Fitting a helical minibinder to a GyrI-like protein

A surface that mixes greasy side chains with exposed backbone and charged groups poses two chemical problems at once. A binder must cover the nonpolar parts closely, yet replace the hydrogen bonds that any buried polar group would otherwise make with water. The target here, a GyrI-like domain-containing protein from Lactobacillales, offers such a surface, and the binder is a helical protein of 63 residues.

Target sequence: MNYQLETKPRFKVIGYSERFQTTNNQENFGEISRMWEMLKPNQMTTLFSYSDSAIGGLLGVSDENEHENFNYLIGTISQIEEIENLTVIDFPEAEWLLFSCEGSIPNAMMHLKGKVLKEYLPTSIFEQLKLPRIEVYPQGDMTSDVYHSELWVPVKKRD

Starting binder sequence: MPEEILDAYVNGEIDREEFERLVEELAESESEMSDDERRVLAILQLLLQFLQYQEAFRRRRRR

Predicted complex (target, then binder):
């Protein structure tokens, strides 16, 4: 499994958050995909207008915060401290594994997440921190077989 | 002018296909734009990207 390891300084993500129940990976991905489908043009342009991100796109942020539940946020990196009707997630300085995939969305990202979370991480020298994972969707044709996207996982080495 | 295209789409004065066409035509003149105009154009291009994704996802679900 190819990855890059980077120390990222502190940053914030702002966006629209929804809560889902965890079952298995197939059901979670279907619910997340419907959230993306239902995102309205005005919500998207709001995020783009506040974006400080060099990636020129949107992020999907997965946060497992309760037994049988997780939150998913669609958002962007921003320096805004607080904004009404949006959720702000603070990320401390941490080490991140950056995984890349190539292909049309959602299939390319679904495949990447499955391989990383179910196959690679459990047997790796890394342990995910208690911080959200980030899906990165840069500017580009998301229906293309050569569309580039990334999965960022905050980690530490296992003892 | 880029803001006018966005407003027209949001208000239902033009449909998604016409919105796409206008943004593509506008992008051909990007080098002649002010920085503010380029920022709005980038927002329009990102909006189109996700609209196309949503449409593709909806079509797969109907099959």

All structures and outcomes here are predictions, and none has been tested by experiment.

The binder meets the target mainly through its third helix. Its Ile43, Leu46, Leu47 and Phe50 cover a largely nonpolar patch that includes target Trp36, Pro41, Met44, Phe48 and Leu58. Binder Gln49 and Tyr53 lie toward the target loop containing Gln139 to Met142, while binder Gln54, Phe57 and Arg61 gather around target Glu37. Each design makes one or two swaps in the binder and is compared with the reference, the best design so far, which is initially the starting sequence.

The first design combines Gln49Glu with Phe57Arg and is computed to be favorable. Binder Phe57 only rested against target Ser33 and Glu37. Arginine hydrogen-bonds to Ser33, forms a salt bridge with Glu37 and reaches target Pro106, a plausible improvement in such polar surroundings. Glu49 keeps the glutamine's hydrogen bond to the backbone of target Gly140 but gives up contact with Pro138 and Met142. Binder Tyr53 also gains a hydrogen bond to the backbone of target Ile105. Neither swap can be credited alone, and both enter the reference.

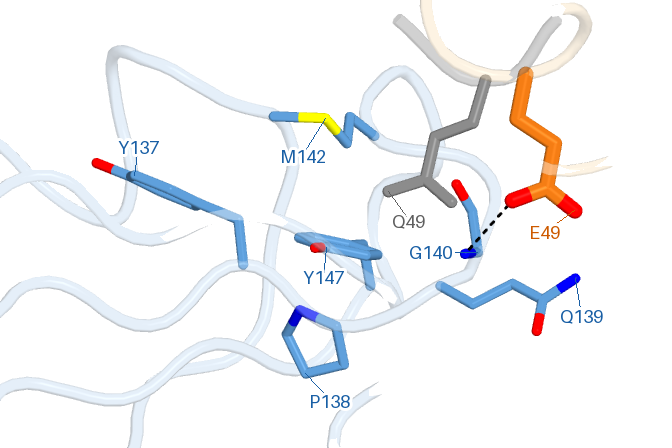
Gln49Glu beside target Pro138, Gln139, Gly140 and Met142, with the old side chain in gray, the new one in orange and target residues in blue. Each close-up shows one of several predicted models, with close polar atoms joined by dashes; the description keeps to bonds found in a majority of the models.

Tyr53Gln is computed to be unfavorable. The tyrosine spans target Ile105 and Met142 and hydrogen-bonds to the Ile105 backbone. Glutamine keeps Met142 and finds the backbone of target Gly140, but lets go of Ile105, and binder Phe50 and Arg57 also lose some packing. A broad ring probably bridges these nonpolar side chains better than a slender amide can. Tyr53 stays.

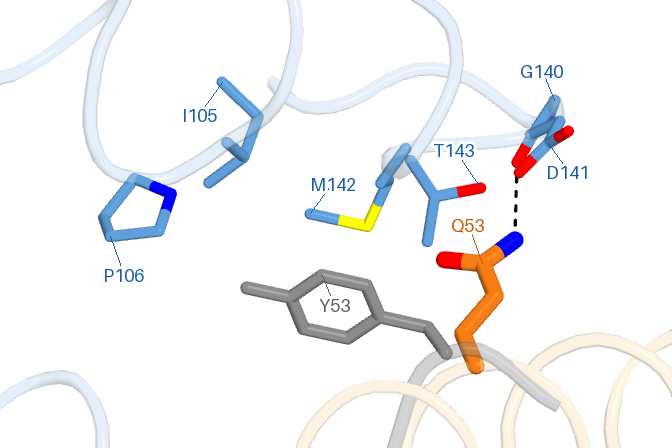
Tyr53Gln with target Ile105, Gly140 and Met142.

For Leu47Tyr, the computed outcome is strongly unfavorable. The leucine sits against target Pro41, Met44 and Thr45. With tyrosine, the binder cannot be placed reliably on the target, so there are no new contacts to inspect. A long, rigid ring may simply not fit here, and the swap is dropped.

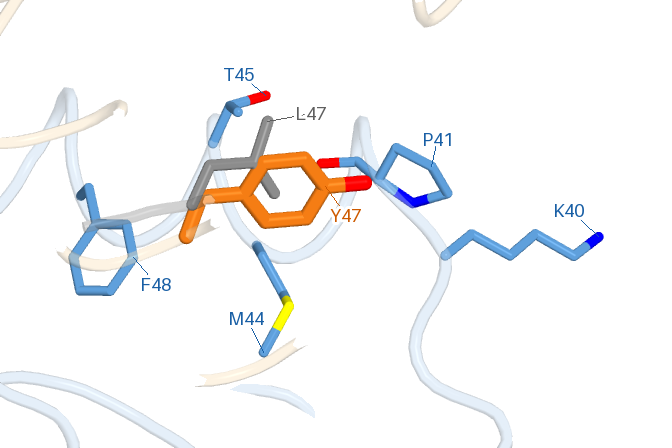
Leu47Tyr near target Pro41, Met44 and Thr45.

Pairing Leu47His with Glu49Phe is also computed to be strongly unfavorable. Histidine hydrogen-bonds to target Thr45 and touches Phe48, but leaves Pro41. Phenylalanine lies along target Gln139 to Asp141 without the glutamate's hydrogen bond to Gly140. Meanwhile binder Leu6 and Ile43 lose their hold on target Thr45, and Ile43 also leaves target Ser49. The new hydrogen bonds seem a poor exchange for this packing, although the blame cannot be divided between the swaps. Neither is kept.

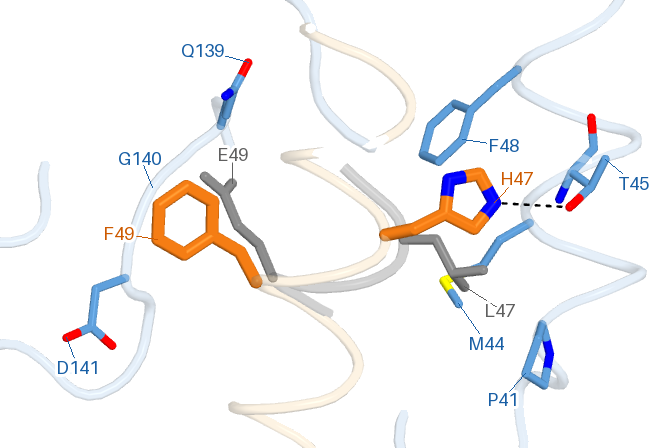
Leu47His and Glu49Phe with target Pro41, Met44, Thr45 and the stretch from Gln139 to Asp141.

The design carrying Arg39Met and Arg57Lys is computed to be unfavorable. Binder Arg39 only grazes target Ser49, and methionine makes no lasting contact. Lys57 still lies against target Glu37 and Pro106, but lacks both the salt bridge and the hydrogen bond to Ser33. Arginine's forked, flat tip can serve several partners more readily than lysine's single amino group. That is a likely explanation, though the swap at 39 may contribute. Both arginines remain.

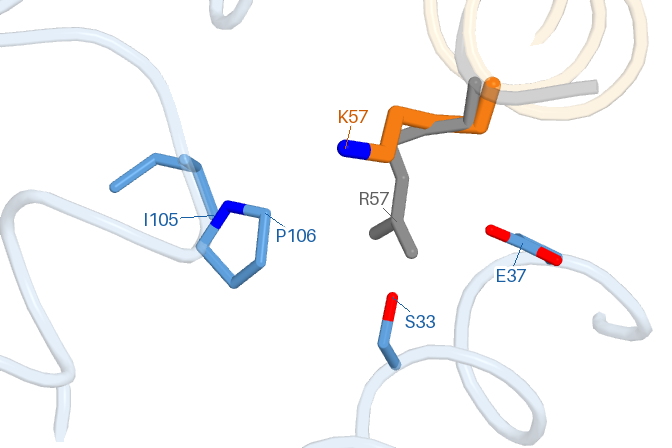
Arg57Lys with target Ser33, Glu37 and Pro106.

Glu49Asn, made alone, is computed to be favorable. The shorter, neutral asparagine preserves the hydrogen bond to the backbone of target Gly140 and the contact with Gln139, while packing less against Gly140. Since no contact is added, the benefit may come from removing bulk or a negative charge beside a loop that contains target Asp141. Asn49 joins the reference.

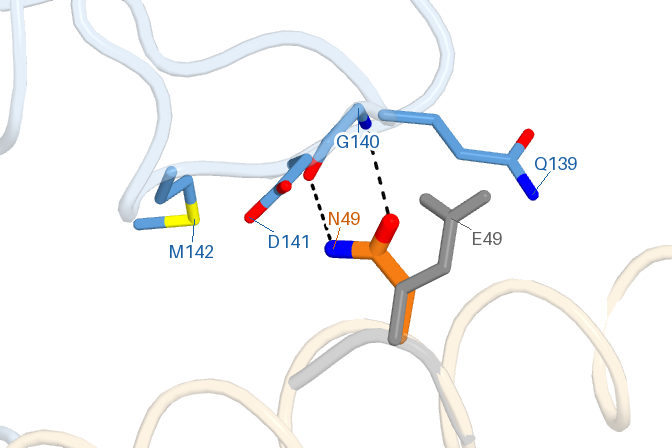
Glu49Asn beside the target loop from Gln139 to Met142.

Computation rates Leu46Gln as unfavorable in this reference. The leucine touches target Phe48, Gly56 and Gln139, whereas glutamine retains only the first two. The swap puts a polar group beside an aromatic ring with no new hydrogen bond, but these contacts alone do not establish the cause. Leu46 is retained.

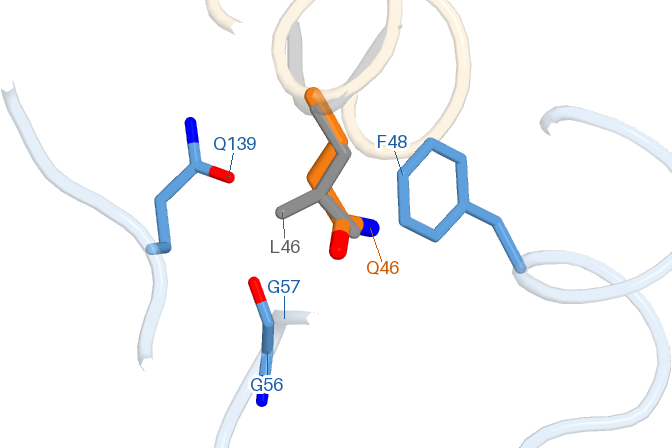
Leu46Gln with target Phe48, Gly56 and Gln139.

Asn49Pro is computed to be favorable. Proline gives up the hydrogen bond to target Gly140 and only brushes Gln139, Gly140 and Met142. Elsewhere, the backbone of binder Gln45 gains a hydrogen bond to target Gln139, and binder Leu51 settles against target Pro41. Proline usually disturbs a helix because its backbone nitrogen cannot donate a hydrogen bond. Here its compact ring, or a small adjustment of the helix, may let the neighbors sit better. The reference now carries Pro49.

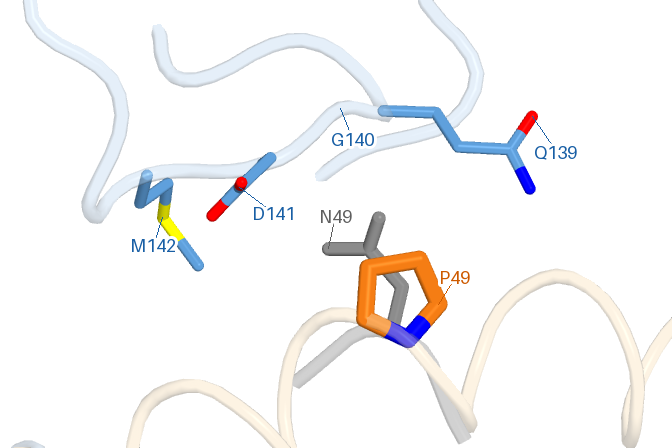
Asn49Pro beside target Gln139, Gly140 and Met142.

When Leu46Gln is made in the proline-containing reference, it is computed to be neutral. The contact with target Gln139 is again lost, but the amide now hydrogen-bonds to the backbone of target Gly56, which might offer some compensation. The same swap can thus fare differently once a residue one helical turn away has changed. The reference keeps leucine.

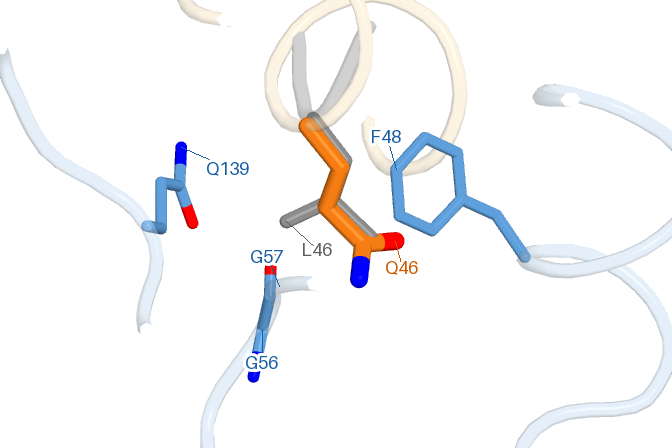
Leu46Gln among target Phe48, Gly56, Gly57 and Gln139.

Together, Tyr9Phe and Phe50Val are computed to be unfavorable. In the binder's first helix, position 9 contacts target Pro41 with or without its hydroxyl. The change at 50 is greater: phenylalanine reaches target Trp36, Met44, Phe48, Gly57, Leu58 and Met142, while valine reaches only the two methionines. Binder Leu51 also leaves target Pro41. An underfilled hydrophobic pocket is the likeliest cause, though the pairing prevents a firm assignment. Both swaps are discarded.

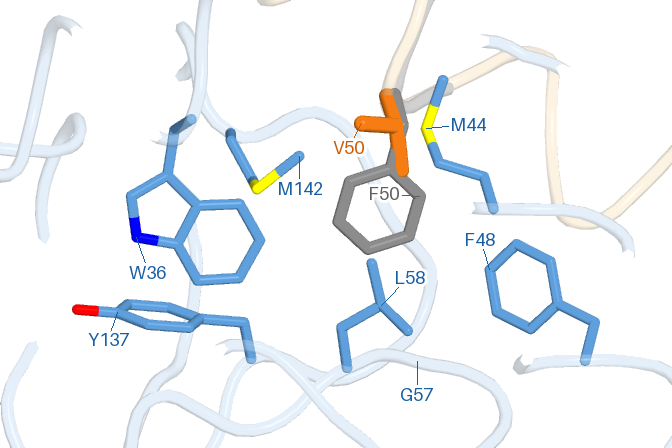
Phe50Val among target Trp36, Met44, Phe48, Leu58 and Met142.

A strongly unfavorable result is computed for Phe50Thr with Tyr53Arg. No dependable arrangement of the complex emerges. The design replaces the ring in the pocket with a small polar side chain, and the ring across target Ile105 and Met142 with a charged one. Losing so much nonpolar coverage probably matters, but the separate costs are unknown. The reference is unchanged.

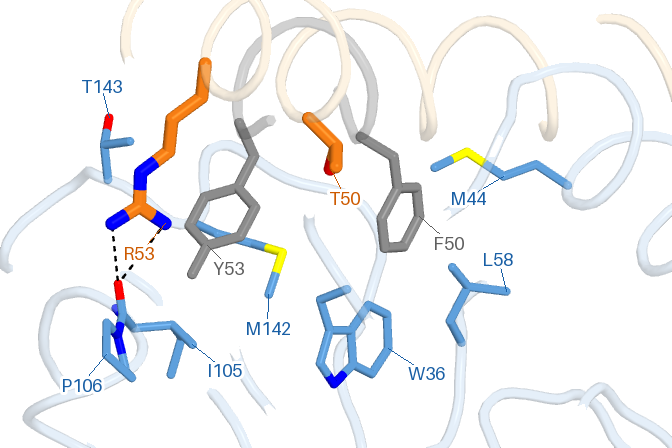
Phe50Thr and Tyr53Arg near target Trp36, Met44, Leu58, Ile105 and Met142.

Asp35Pro is computed to make essentially no difference. Position 35 lies near the start of the binder's third helix, where proline is usually easy to accommodate, and neither residue has a persistent contact with the target. The swap is not adopted.

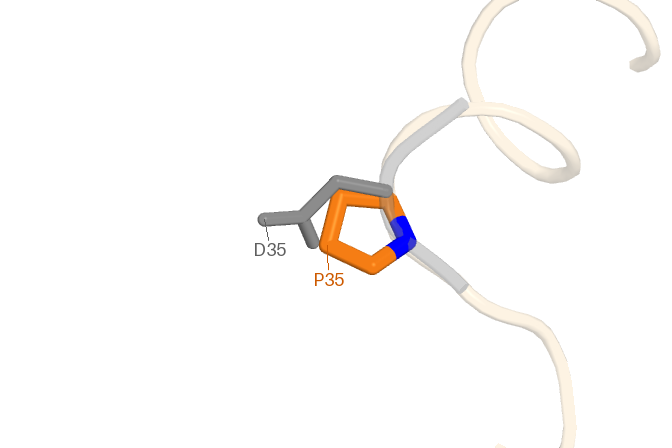
Asp35Pro, with no target residue close enough to be drawn.

The computed effect of Tyr53Trp is neutral. Tryptophan preserves the tyrosine's packing against target Ile105 and Met142 and the hydrogen bond to the Ile105 backbone, and it extends to target Trp36 and Glu37. However, binder Leu51 loses target Pro41, and binder Arg58 loses a hydrogen bond to the Glu37 backbone. Either ring appears suitable, with no net gain from the larger one, so tyrosine stays.

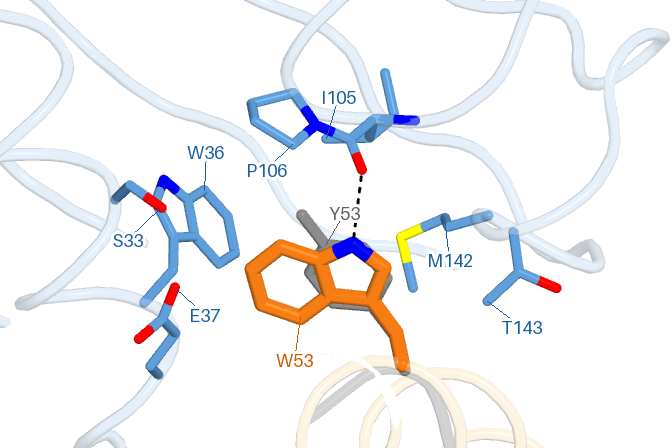
Tyr53Trp with target Trp36, Glu37, Ile105 and Met142.

Leu47Phe is computed to be strongly unfavorable. Phenylalanine touches the same target residues as leucine, Pro41, Met44 and Thr45, and the contact lost elsewhere, between binder Leu51 and target Pro41, also vanished harmlessly with Tyr53Trp. The contacts therefore explain little. Taken with the tyrosine and histidine designs, the result suggests that a flat ring fits poorly here even when it is nonpolar. Leu47 remains.

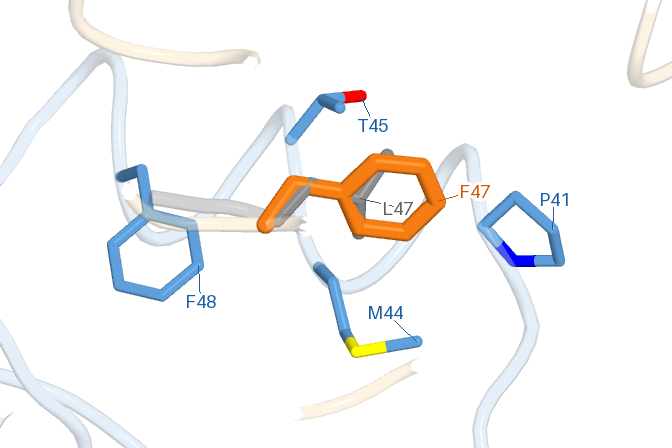
Leu47Phe against target Pro41, Met44 and Thr45.

With Ala56Val, the design is computed to be about level with the reference. Valine turns the alanine's glancing contact with target Thr143 into fuller packing. This small addition at the edge of the interface apparently counts for little, and it is not carried forward.

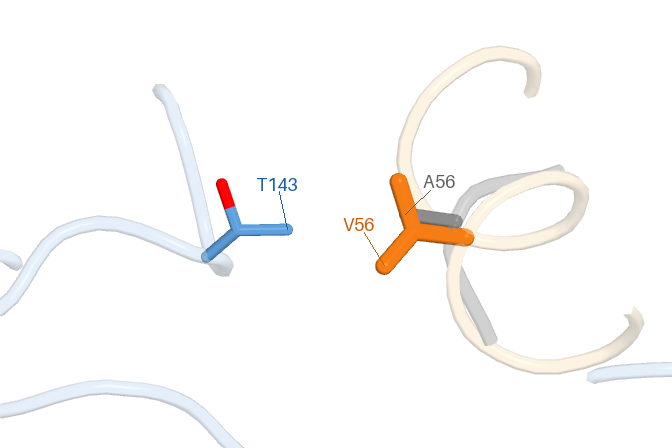
Ala56Val beside target Thr143.

Combining Asp35Pro and Leu46Gln is computed to be neutral, as each was separately in this reference. Binder Pro35 remains clear of the target, while Gln46 again trades contact with target Gln139 for a hydrogen bond to the backbone of target Gly56. Neither is taken up.

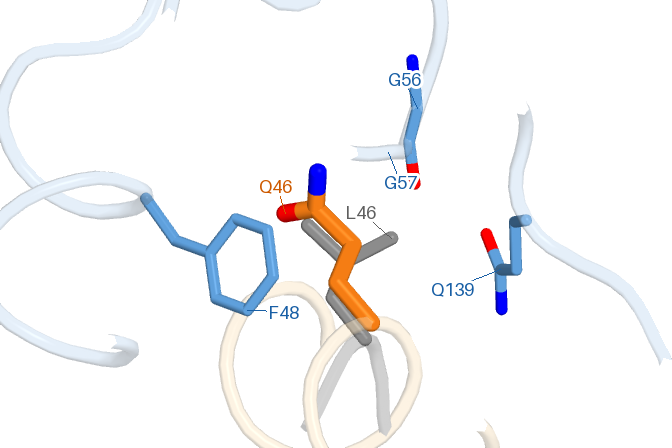
Leu46Gln near target Phe48, Gly56 and Gln139.

Leu46Gln with Ala56Val likewise brings no clear computed change. Valine packs against target Thr143, and binder Pro49 sits more fully against target Gly140. Gln46 keeps target Phe48 and Gly56 and loses Gln139, this time without the Gly56 hydrogen bond. That bond is therefore unlikely to be the whole reason glutamine is tolerated. The reference stands.

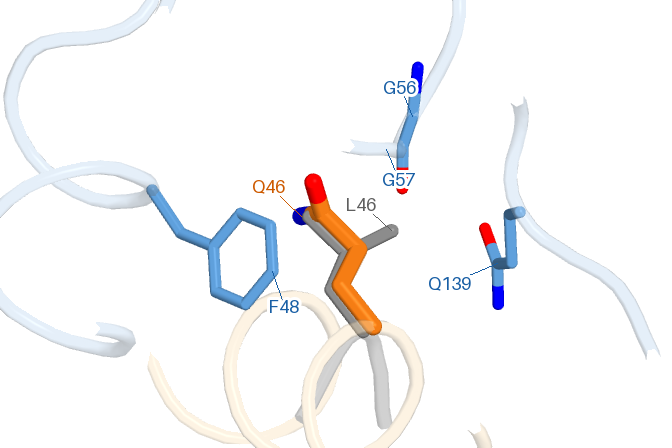
Leu46Gln with target Phe48, Gly56, Gly57 and Gln139.

Arg58Met is computed to be neither favorable nor unfavorable. The arginine hydrogen-bonds to the backbone of target Glu37, whereas methionine scarcely reaches that residue, and binder Leu51 slips away from target Pro41. Both contacts seem dispensable, perhaps because binder Gln54, Arg57 and Arg61 already engage Glu37. Arg58 is left in place.

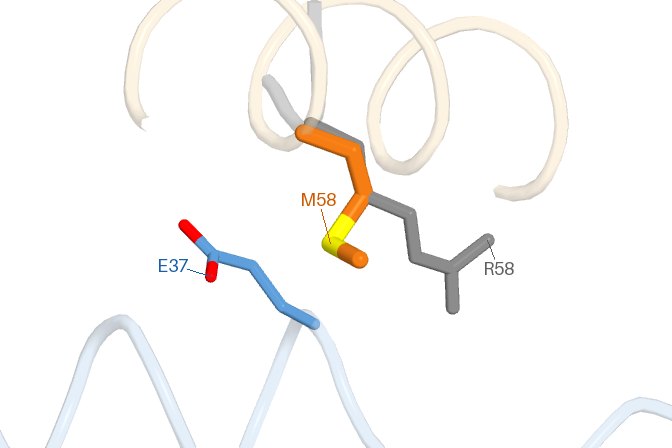
Arg58Met next to target Glu37.

For Asn11Asp, the computed result is again neutral. The swap adds a negative charge to the binder's first helix, at a position where neither side chain makes sustained contact with the target. Asn11 stays.

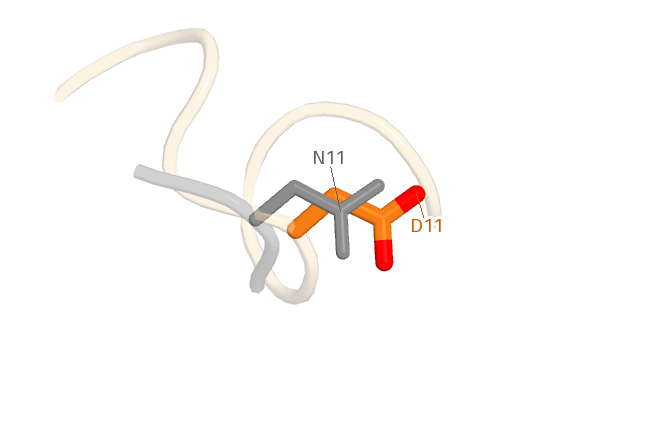
Asn11Asp, with no target residue near enough to be shown.

The best design overall is the reference established by Asn49Pro. It differs from the start by Gln49Pro and Phe57Arg, is computed to be far more favorable, and has a confidently predicted interface.

Final binder sequence: MPEEILDAYVNGEIDREEFERLVEELAESESEMSDDERRVLAILQLLLPFLQYQEARRRRRRR

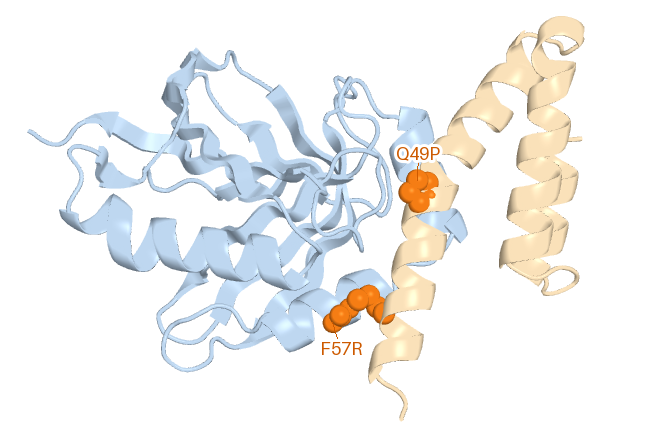
The final complex, with the target in pale blue, the binder in pale orange and the side chains that differ from the start as orange spheres.

The predictions favor a binder that covers this target's nonpolar patch with side chains of well-matched shape. Binder position 50 is best served by phenylalanine in the pocket lined by target Trp36, Met44, Phe48 and Leu58, and position 47 by leucine against target Pro41, Met44 and Thr45. Position 53 calls for a ring that can also donate a hydrogen bond, tyrosine or tryptophan, across target Ile105 and Met142. Position 46 accepts leucine or, with proline at 49, glutamine.

Around this core, the predictions favor a compact, uncharged residue at binder position 49, with proline the best of those tried, and arginine at 57 facing target Ser33 and Glu37, although the evidence for arginine comes only from paired swaps. Binder Ile43, Gln54 and Arg61 also support the modelled interface but were never varied, and the swaps at 11, 35, 56 and 58 matter little. The changes to avoid are an aromatic ring at 47, glutamine at 53 and, judging from paired swaps, a small side chain at 50 or lysine at 57.